Interviewer: The target is a GrpB family protein from Protofrankia, with this sequence: MTRGPELIGGVEHRVIQVVDYDPAWPVRFQAERGRIEAALGSRARRVAHIGSTSVPGLAAKPIVDIQVSVPDLEDEPGYVAPLEAAGYRLRVWAAEHRMVRTPDLAVHVHICPVDR

The starting design is a 67-residue minibinder: NLIEYLRRELERFEREFPDSPEIAETVKGFLELLEEVKDEEEAAEFYEDAIGVLIVMMNRYLERKAQ

In silico complex, binder last:
Amino acid sequence: MTRGPELIGGVEHRVIQVVDYDPAWPVRFQAERGRIEAALGSRARRVAHIGSTSVPGLAAKPIVDIQVSVPDLEDEPGYVAPLEAAGYRLRVWAAEHRMVRTPDLAVHVHICPVDR
Amino acid sequence: NLIEYLRRELERFEREFPDSPEIAETVKGFLELLEEVKDEEEAAEFYEDAIGVLIVMMNRYLERKAQ
């Protein structure tokens, strides 16, 4: 039903391999953090590098995961439209969670509600 | 194979977090979407999108429970 999770664009093909730690991953995070903060302004309550690429020295799939907390997840025009204007594309819709990603598929941005 | 691995992981999330309706509904929906996955490349992409989302949901659930 419309209440279950959706993969916007449907199931895709991608070859993804674990690679040695790449010190460019935290550099990419900082660039995307700046882009997210510029797009969302005060709605970007927290922007954090998460997942395996946030662990120095750890081999990982080369996808930088970022967690962004917003004050009202149900106000999608407040964050989806600005993020899409900044070049992200909505990929996952789920209860209490949205995920947008970069067109090069190297960055997944997880949008969550703030807790307290 | 990776598809079977994904199904078992999704079912595990459902069993281990029975008092989170958000996780339960998301797992149910991802299990339905997994039926559309045909091969290992689709499974790899599905893993990155679906399991990543569930891990973030799980971490938020555990943070709330610890409070």
């Amino acid at each position: 039903m419309t209440r279950g999770p959706e993969l916007i664009g449907g199931v895709e093909h991608r070859v993804i391999q674990v690679v040695d730690y790449d010190p460019a991953w935290p550099v990419r995070f900082q660039a995307e953090r700046g882009r997210i903060e510029a797009a969302l302004g005060s709605r970007a309550r927290r922007v954090a590098h998460i997942g395996s690429t946030s662990v120095p020295g750890l081999a990982a799939k080369p996808i930088v995961d970022i967690q962004v907390s917003v004050p009202d997840l149900e106000d999608e025009p407040g964050y989806v439209a600005p993020l899409e204007a900044a070049g992200y594309r909505l990929r996952v819709w789920a209860a209490e969670h949205r995920m947008v990603r970069t067109p090069d598929l190297a960055v997944h941005v997880h949008i969550c509600p703030v807790d307290r | 194979n990776l598809i079977e691995y994904l199904r078992r992981e999704l079912e595990r999330f459902e069993r281990e977090f029975p008092d989170s309706p958000e996780i339960a509904e998301t797992v149910k929906g991802f299990l339905e979407l997994l039926e559309e996955v045909k091969d290992e490349e689709e499974a790899a992409e599905f893993y990155e999108d679906a399991i990543g989302v569930l891990i973030v949901m799980m971490n938020r659930y555990l943070e709330r429970k610890a409070q």

Where does it sit?

Designer: Its third helix lies across target strands carrying R91, V92, H97, M99, R101 and H110. Its second helix, the following loop and the start of the third meet the target loop from P5 to I16. All structures and changes in binding here are computed, not measured.

Interviewer: Each round makes replacements in the template, the best design so far. Should I worry about D49M with Q67W?

Designer: No, predicted binding stays about the same, and the template stands. In the third helix, D49 forms a salt bridge with target R91 and touches M99. Methionine instead rests against target L7, R91 and V92, so nonpolar contact may offset the lost charge pair. The binder's last residue, previously free, just grazes target R116 as tryptophan.

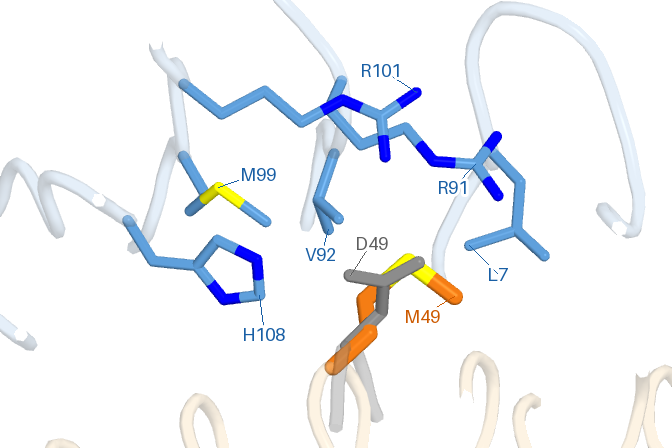
D49M is shown with the old side chain gray, the new one orange, and target residues including L7, R91, V92 and M99 blue. The close-ups each come from a single predicted structure, whose polar contacts are dashed; the text follows the consensus of the predictions, so the two can differ.

Interviewer: Are E41T, A44V and R64K together predicted to strengthen or weaken binding?

Designer: To weaken it. All lie in the third helix. Position 41 keeps target H13 but trades V15 for R14. V44 settles against target I16, and K64 against target D115 and R116, firming up marginal contacts. These contacts don't explain the loss.

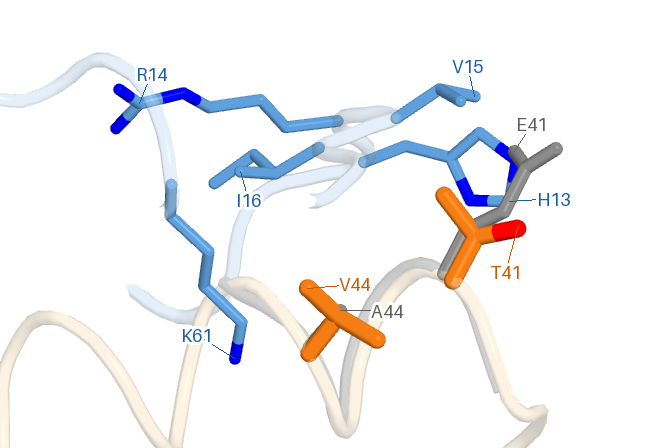
E41T and A44V are shown beside target H13, R14, V15 and I16.

Interviewer: True or false: E42R, G52Q and R64N would cost some binding.

Designer: True, binding is predicted to fall. Position 42 gains a hydrogen bond to the backbone of target V11 but leaves H13. Q52 only brushes target D65 and H110, while N64 leans on target R116. Binder D49 also comes near both target E12 and R101. No single replacement can be blamed.

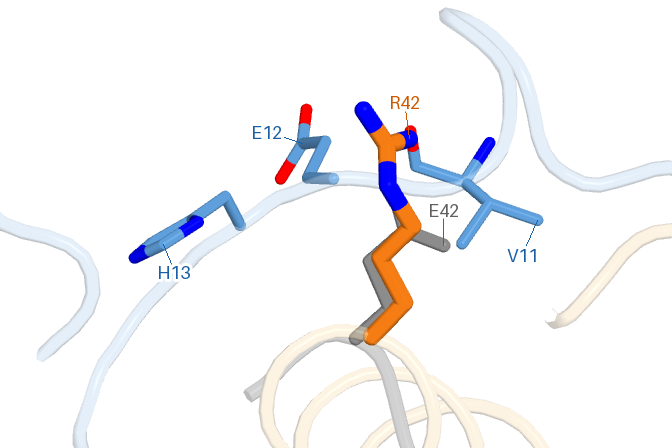
E42R is shown with target V11, E12 and H13.

Interviewer: What does E42N do alone?

Designer: Nothing notable; predicted binding holds steady, so it isn't kept. Asparagine stays on target V11, leaves H13 and hydrogen-bonds to the backbone of E12. That suggests position 42 doesn't need a negative charge.

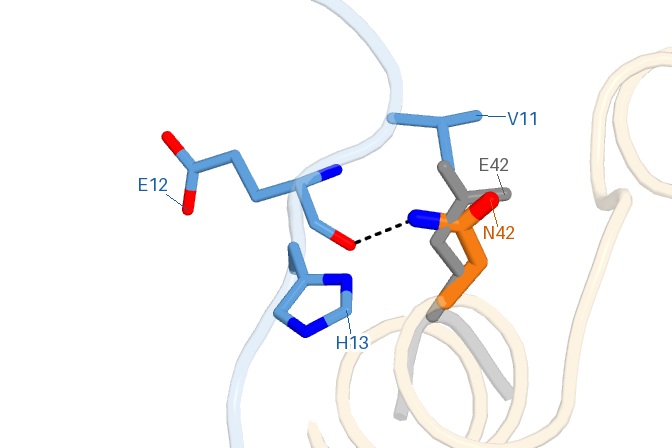
E42N is shown with target V11, E12 and H13.

Interviewer: Should I be concerned about D39R, E41F and G52I?

Designer: Yes, binding is predicted to worsen greatly. In the template, loop residue D39 hydrogen-bonds to target H13, E41 lies against target H13 and V15, and G52 skims target H110. The variant can't be placed reliably, so its contacts are unknown. All three residues grow, making crowding one possible cause.

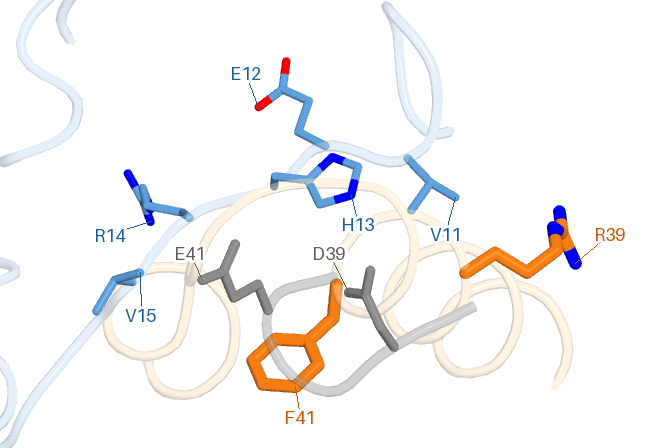
E41F and D39R are shown near target H13, R14 and V15, with the variant laid onto the template's pose.

Interviewer: Would E41Y with E42K strengthen or weaken binding?

Designer: The pair is predicted to weaken it. The two glutamates cover target V11, H13 and V15, and the variant has no trustworthy placement to compare. This loop may tolerate an aromatic ring or a positive charge poorly, but the two can't be separated.

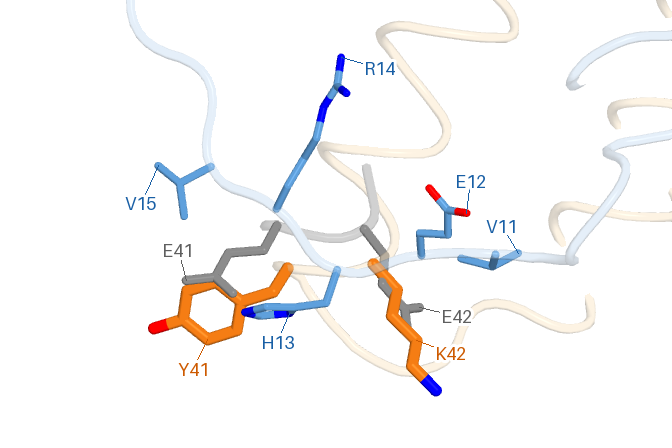
E41Y and E42K are shown along target V11 through V15.

Interviewer: True or false: E42Q with E45G would lose binding.

Designer: False; predicted binding improves greatly, and this becomes the template. Q42 keeps the contacts with target V11 and H13. In the third helix, E45 has salt bridges with target R14, R91 and R101, but also sits against the negative E12. Glycine merely grazes target R14, and binder E41 gains a backbone-to-backbone hydrogen bond with that arginine. Removing the side chain may relieve crowding or repulsion, although binder D49 now nears target E12. Neither replacement is isolated, but those salt bridges appear dispensable.

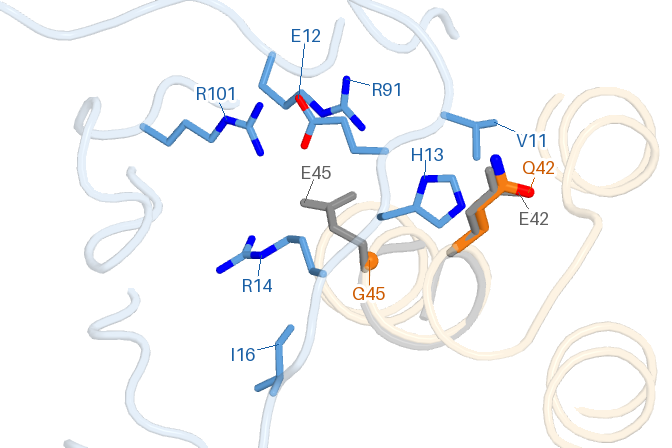
E45G and E42Q are shown with target V11, E12, H13, R14, R91 and R101.

Interviewer: What does M57E do to binding?

Designer: It weakens predicted binding. Farther along the third helix, methionine rests on target H97, whereas glutamate hardly reaches H97 or A94. A charged group probably replaces that packing poorly. Binder E22 also loses target E96, while binder E25 picks up target T2.

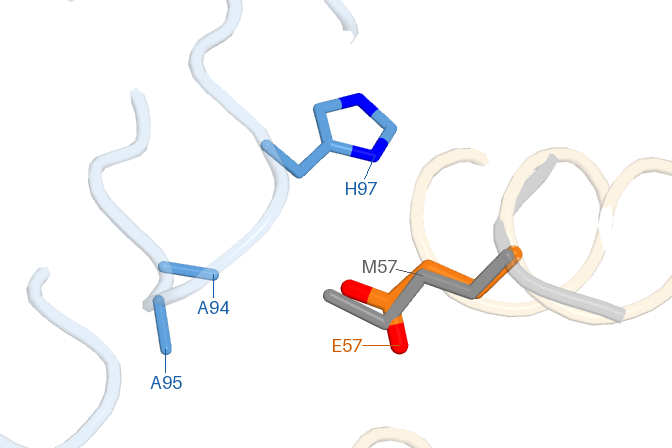
M57E is shown beside target A94, A95 and H97.

Interviewer: Is D49S with M57N cause for worry?

Designer: Yes, a large loss is predicted. Serine reduces the salt bridge with target R91 to a hydrogen bond and leaves M99. N57 hydrogen-bonds to target H97 in place of methionine's packing. Among other shifts, binder E48 loses its salt bridge with target K61. Short polar groups may cover these strands too thinly.

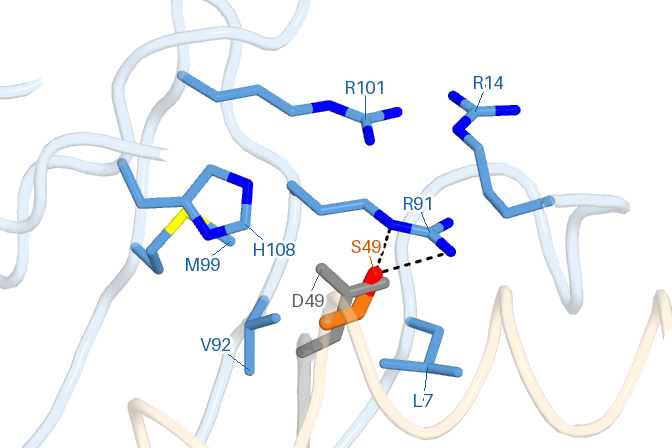
D49S is shown with target R91, V92, M99 and R101.

Interviewer: Is D49P expected to bind more strongly or more weakly?

Designer: More weakly, by prediction. Proline touches target L7 but gives up R91 and M99. Contacts shift nearby, with binder A44 and Y47 taking over target I16 from binder E48. Proline lacks the backbone hydrogen-bond donor a helix uses, so distortion could explain why it fares worse than methionine here.

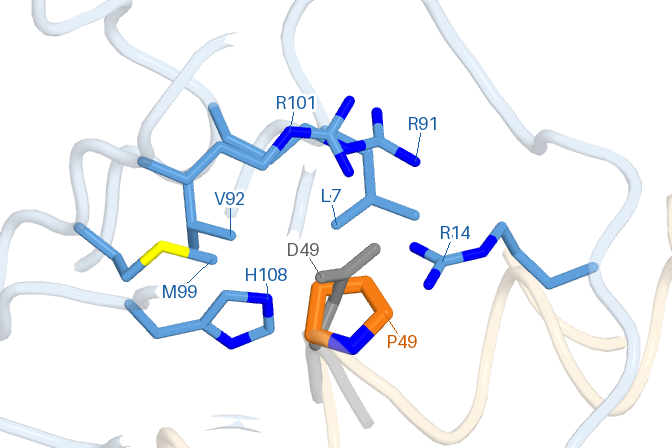
D49P is shown with target L7, R91, M99 and R101.

Interviewer: True or false: D19E, D39T and E63I would cost binding.

Designer: False; predicted binding improves, and all three enter the template. Loop position 19 has no lasting contact either way, and T39 loses the hydrogen bond to target H13. In the third helix, E63 sits near target D115, while isoleucine makes no stable contact. Removing that repulsion between like charges is a plausible reason, though it isn't isolated.

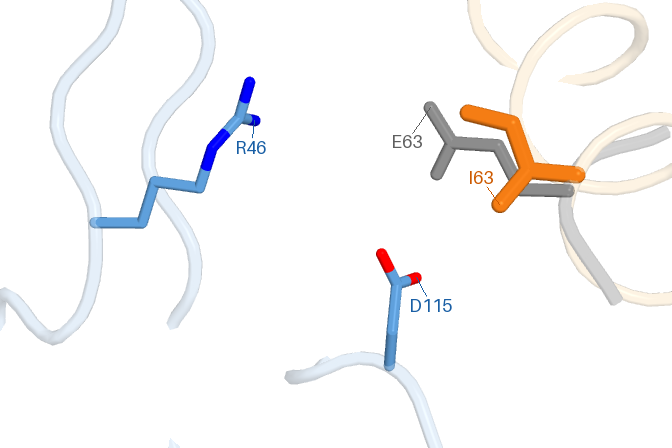
E63I is shown with target R46 and D115.

Interviewer: What do Y5E and T39D do?

Designer: Little; predicted binding holds, and the template stays. Position 5, in the first helix, remains off the interface. D39 restores the hydrogen bond to target H13, while binder D49 loses a salt bridge with target R101. This hints that position 39 contributes little to the previous gain.

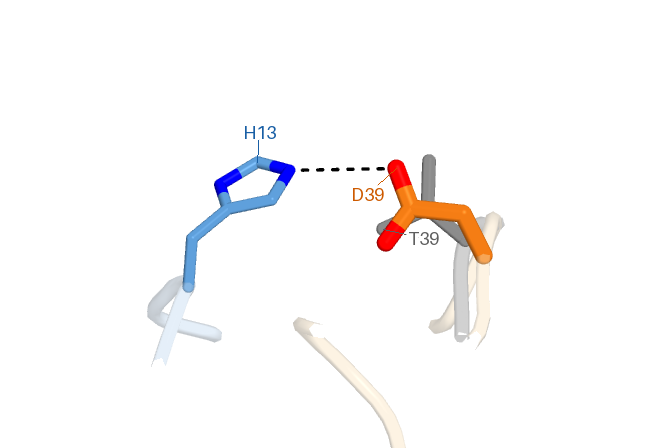
T39D is shown beside target H13.

Interviewer: Should I worry about E22A with E48R?

Designer: No, they seem to leave predicted binding alone, and neither is kept. In the second helix, A22 still touches target E96. In the third, position 48 keeps target I16 and I63, adds H108, and switches its salt bridge from K61 to D65. Either charge can apparently find a partner there, though the two replacements could be offsetting each other.

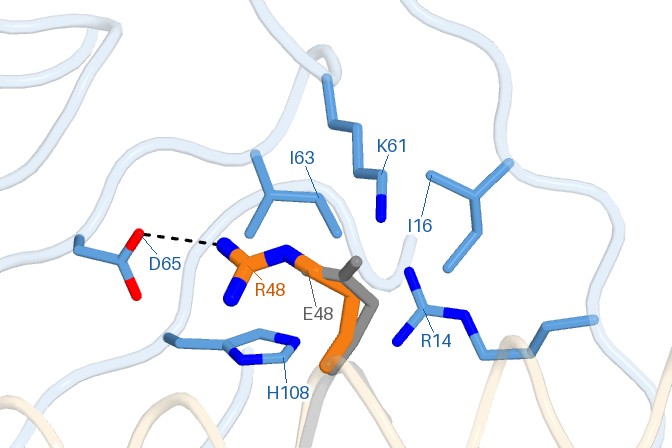
E48R is shown with target I16, K61, I63, D65 and H108.

Interviewer: Do L33W, V53N and M57V strengthen or weaken binding?

Designer: They are predicted to weaken it sharply. In the second helix, L33 scarcely meets the target, whereas tryptophan touches target E6, L7, G10 and V11 and hydrogen-bonds to the backbone of P5. But N53 loses target V92, and V57 only skims target H97. Binder R60 also loses its salt bridge with target D115. Added loop contact apparently can't make up for these losses.

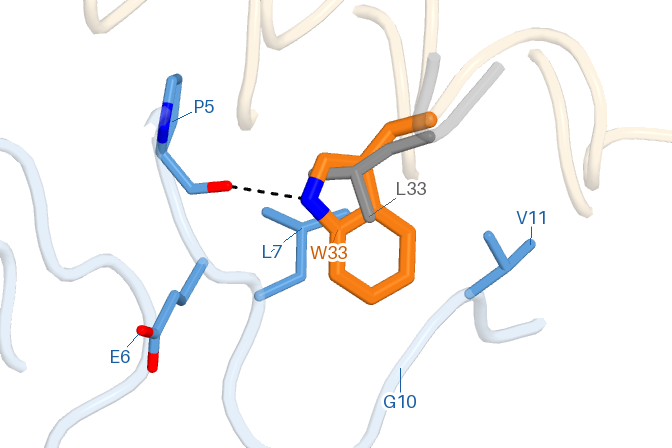
L33W is shown with target P5, E6, L7, G10 and V11.

Interviewer: True or false: E36K, Q42E and V53E would reduce binding.

Designer: True, and the predicted loss is large. Position 36, in the second helix, still only brushes target V11, and E42 adds a hydrogen bond to target H13. E53 keeps target V92 and reaches M99 and H110 but leaves H97, while binder D49 loses target M99. Burying a charge in valine's place may be costly, though the other replacements could contribute.

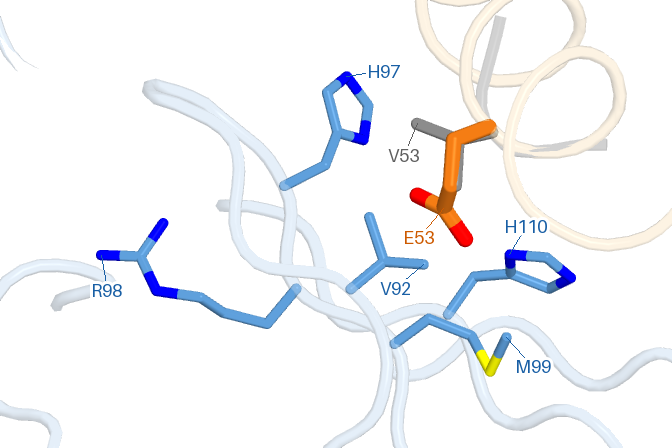
V53E is shown with target V92, H97, M99 and H110.

Interviewer: What does E22V do to binding?

Designer: It strengthens predicted binding and joins the template. Glutamate lies against target E96, another acid, whereas valine touches both A95 and E96. Alanine also removes the charge but brings no gain alongside E48R, so valine's extra packing may matter.

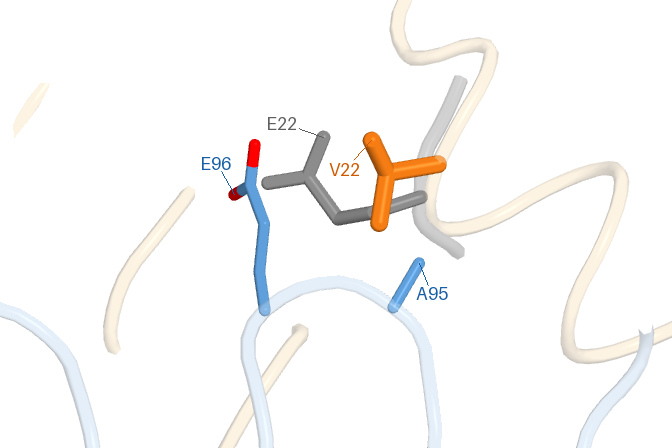
E22V is shown beside target A95 and E96.

Interviewer: Need I worry about V37Y?

Designer: No, predicted binding is about the same, so valine stays. This loop position keeps target V11, and the ring also reaches L7. The extra contact brings no evident benefit.

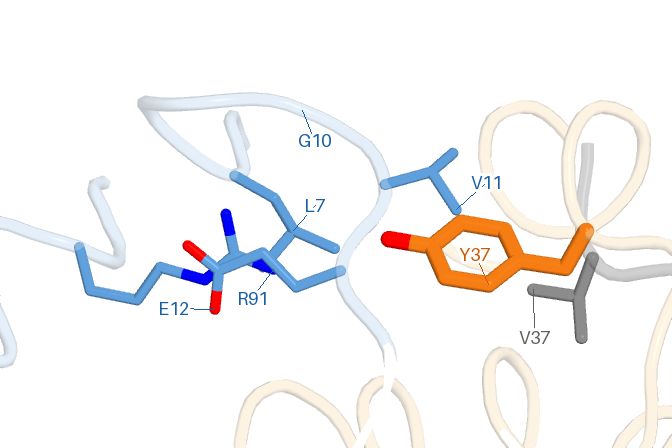
V37Y is shown with target L7, G10 and V11.

Interviewer: Are E36K, E41M and Q42E predicted to strengthen or weaken binding?

Designer: To weaken it greatly. In the template, E36 grazes target V11, while E41 and Q42 hold target V11, H13 and V15, with a backbone hydrogen bond to R14. The variant's placement is too uncertain for contacts to explain the loss. E36K and Q42E occur in both this and an earlier large drop, but never alone.

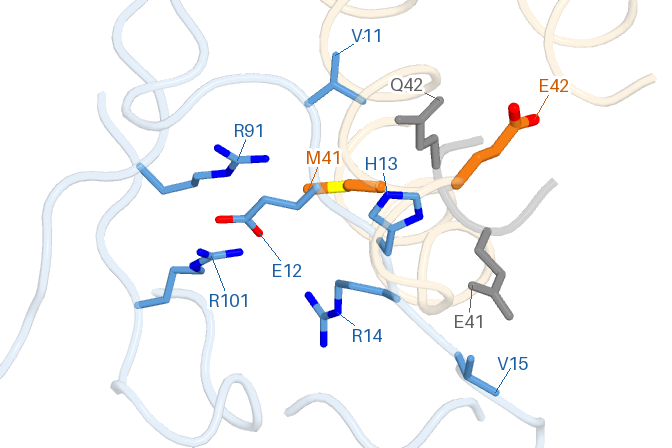
E41M and Q42E are shown near target V11 through V15, with the variant laid onto the template's pose.

Interviewer: Which design comes out best overall?

Designer: The one carrying D19E, E22V, D39T, E42Q, E45G and E63I. It is predicted to bind far better than the start, with a confidently modelled interface. Its sequence is: NLIEYLRRELERFEREFPESPVIAETVKGFLELLEEVKTEEQAAGFYEDAIGVLIVMMNRYLIRKAQ

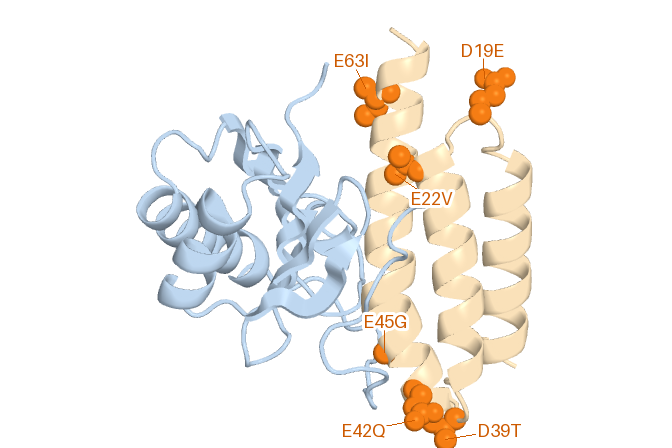
The final complex is shown with the target pale blue, the binder pale orange, and side chains that differ from the start as orange spheres.

Interviewer: What does this target want from a binder?

Designer: The predictions favor a third helix that lays nonpolar V53, V56 and M57 over target V92, H97, M99 and H110. Charge pairs flank that patch: binder E48 with target K61, binder D49 with target R91 and R101, and binder R60 with target D115. Arginine at 48 and methionine at 49 appear tolerable too.

Along the target's N-terminal loop, they favor keeping binder E41 and combining glutamine at 42 with glycine at 45, while binder T26, F30, V37 and F46 cover target P5, L7 and V11. They prefer valine to an acid at binder position 22, and possibly an uncharged residue at 63.

They argue against proline at 49 and polar or charged groups at 53 and 57. Every variant that replaces E41 or puts a positive charge at 42 also fares worse, although that evidence, like the evidence at 53, comes only from combined replacements.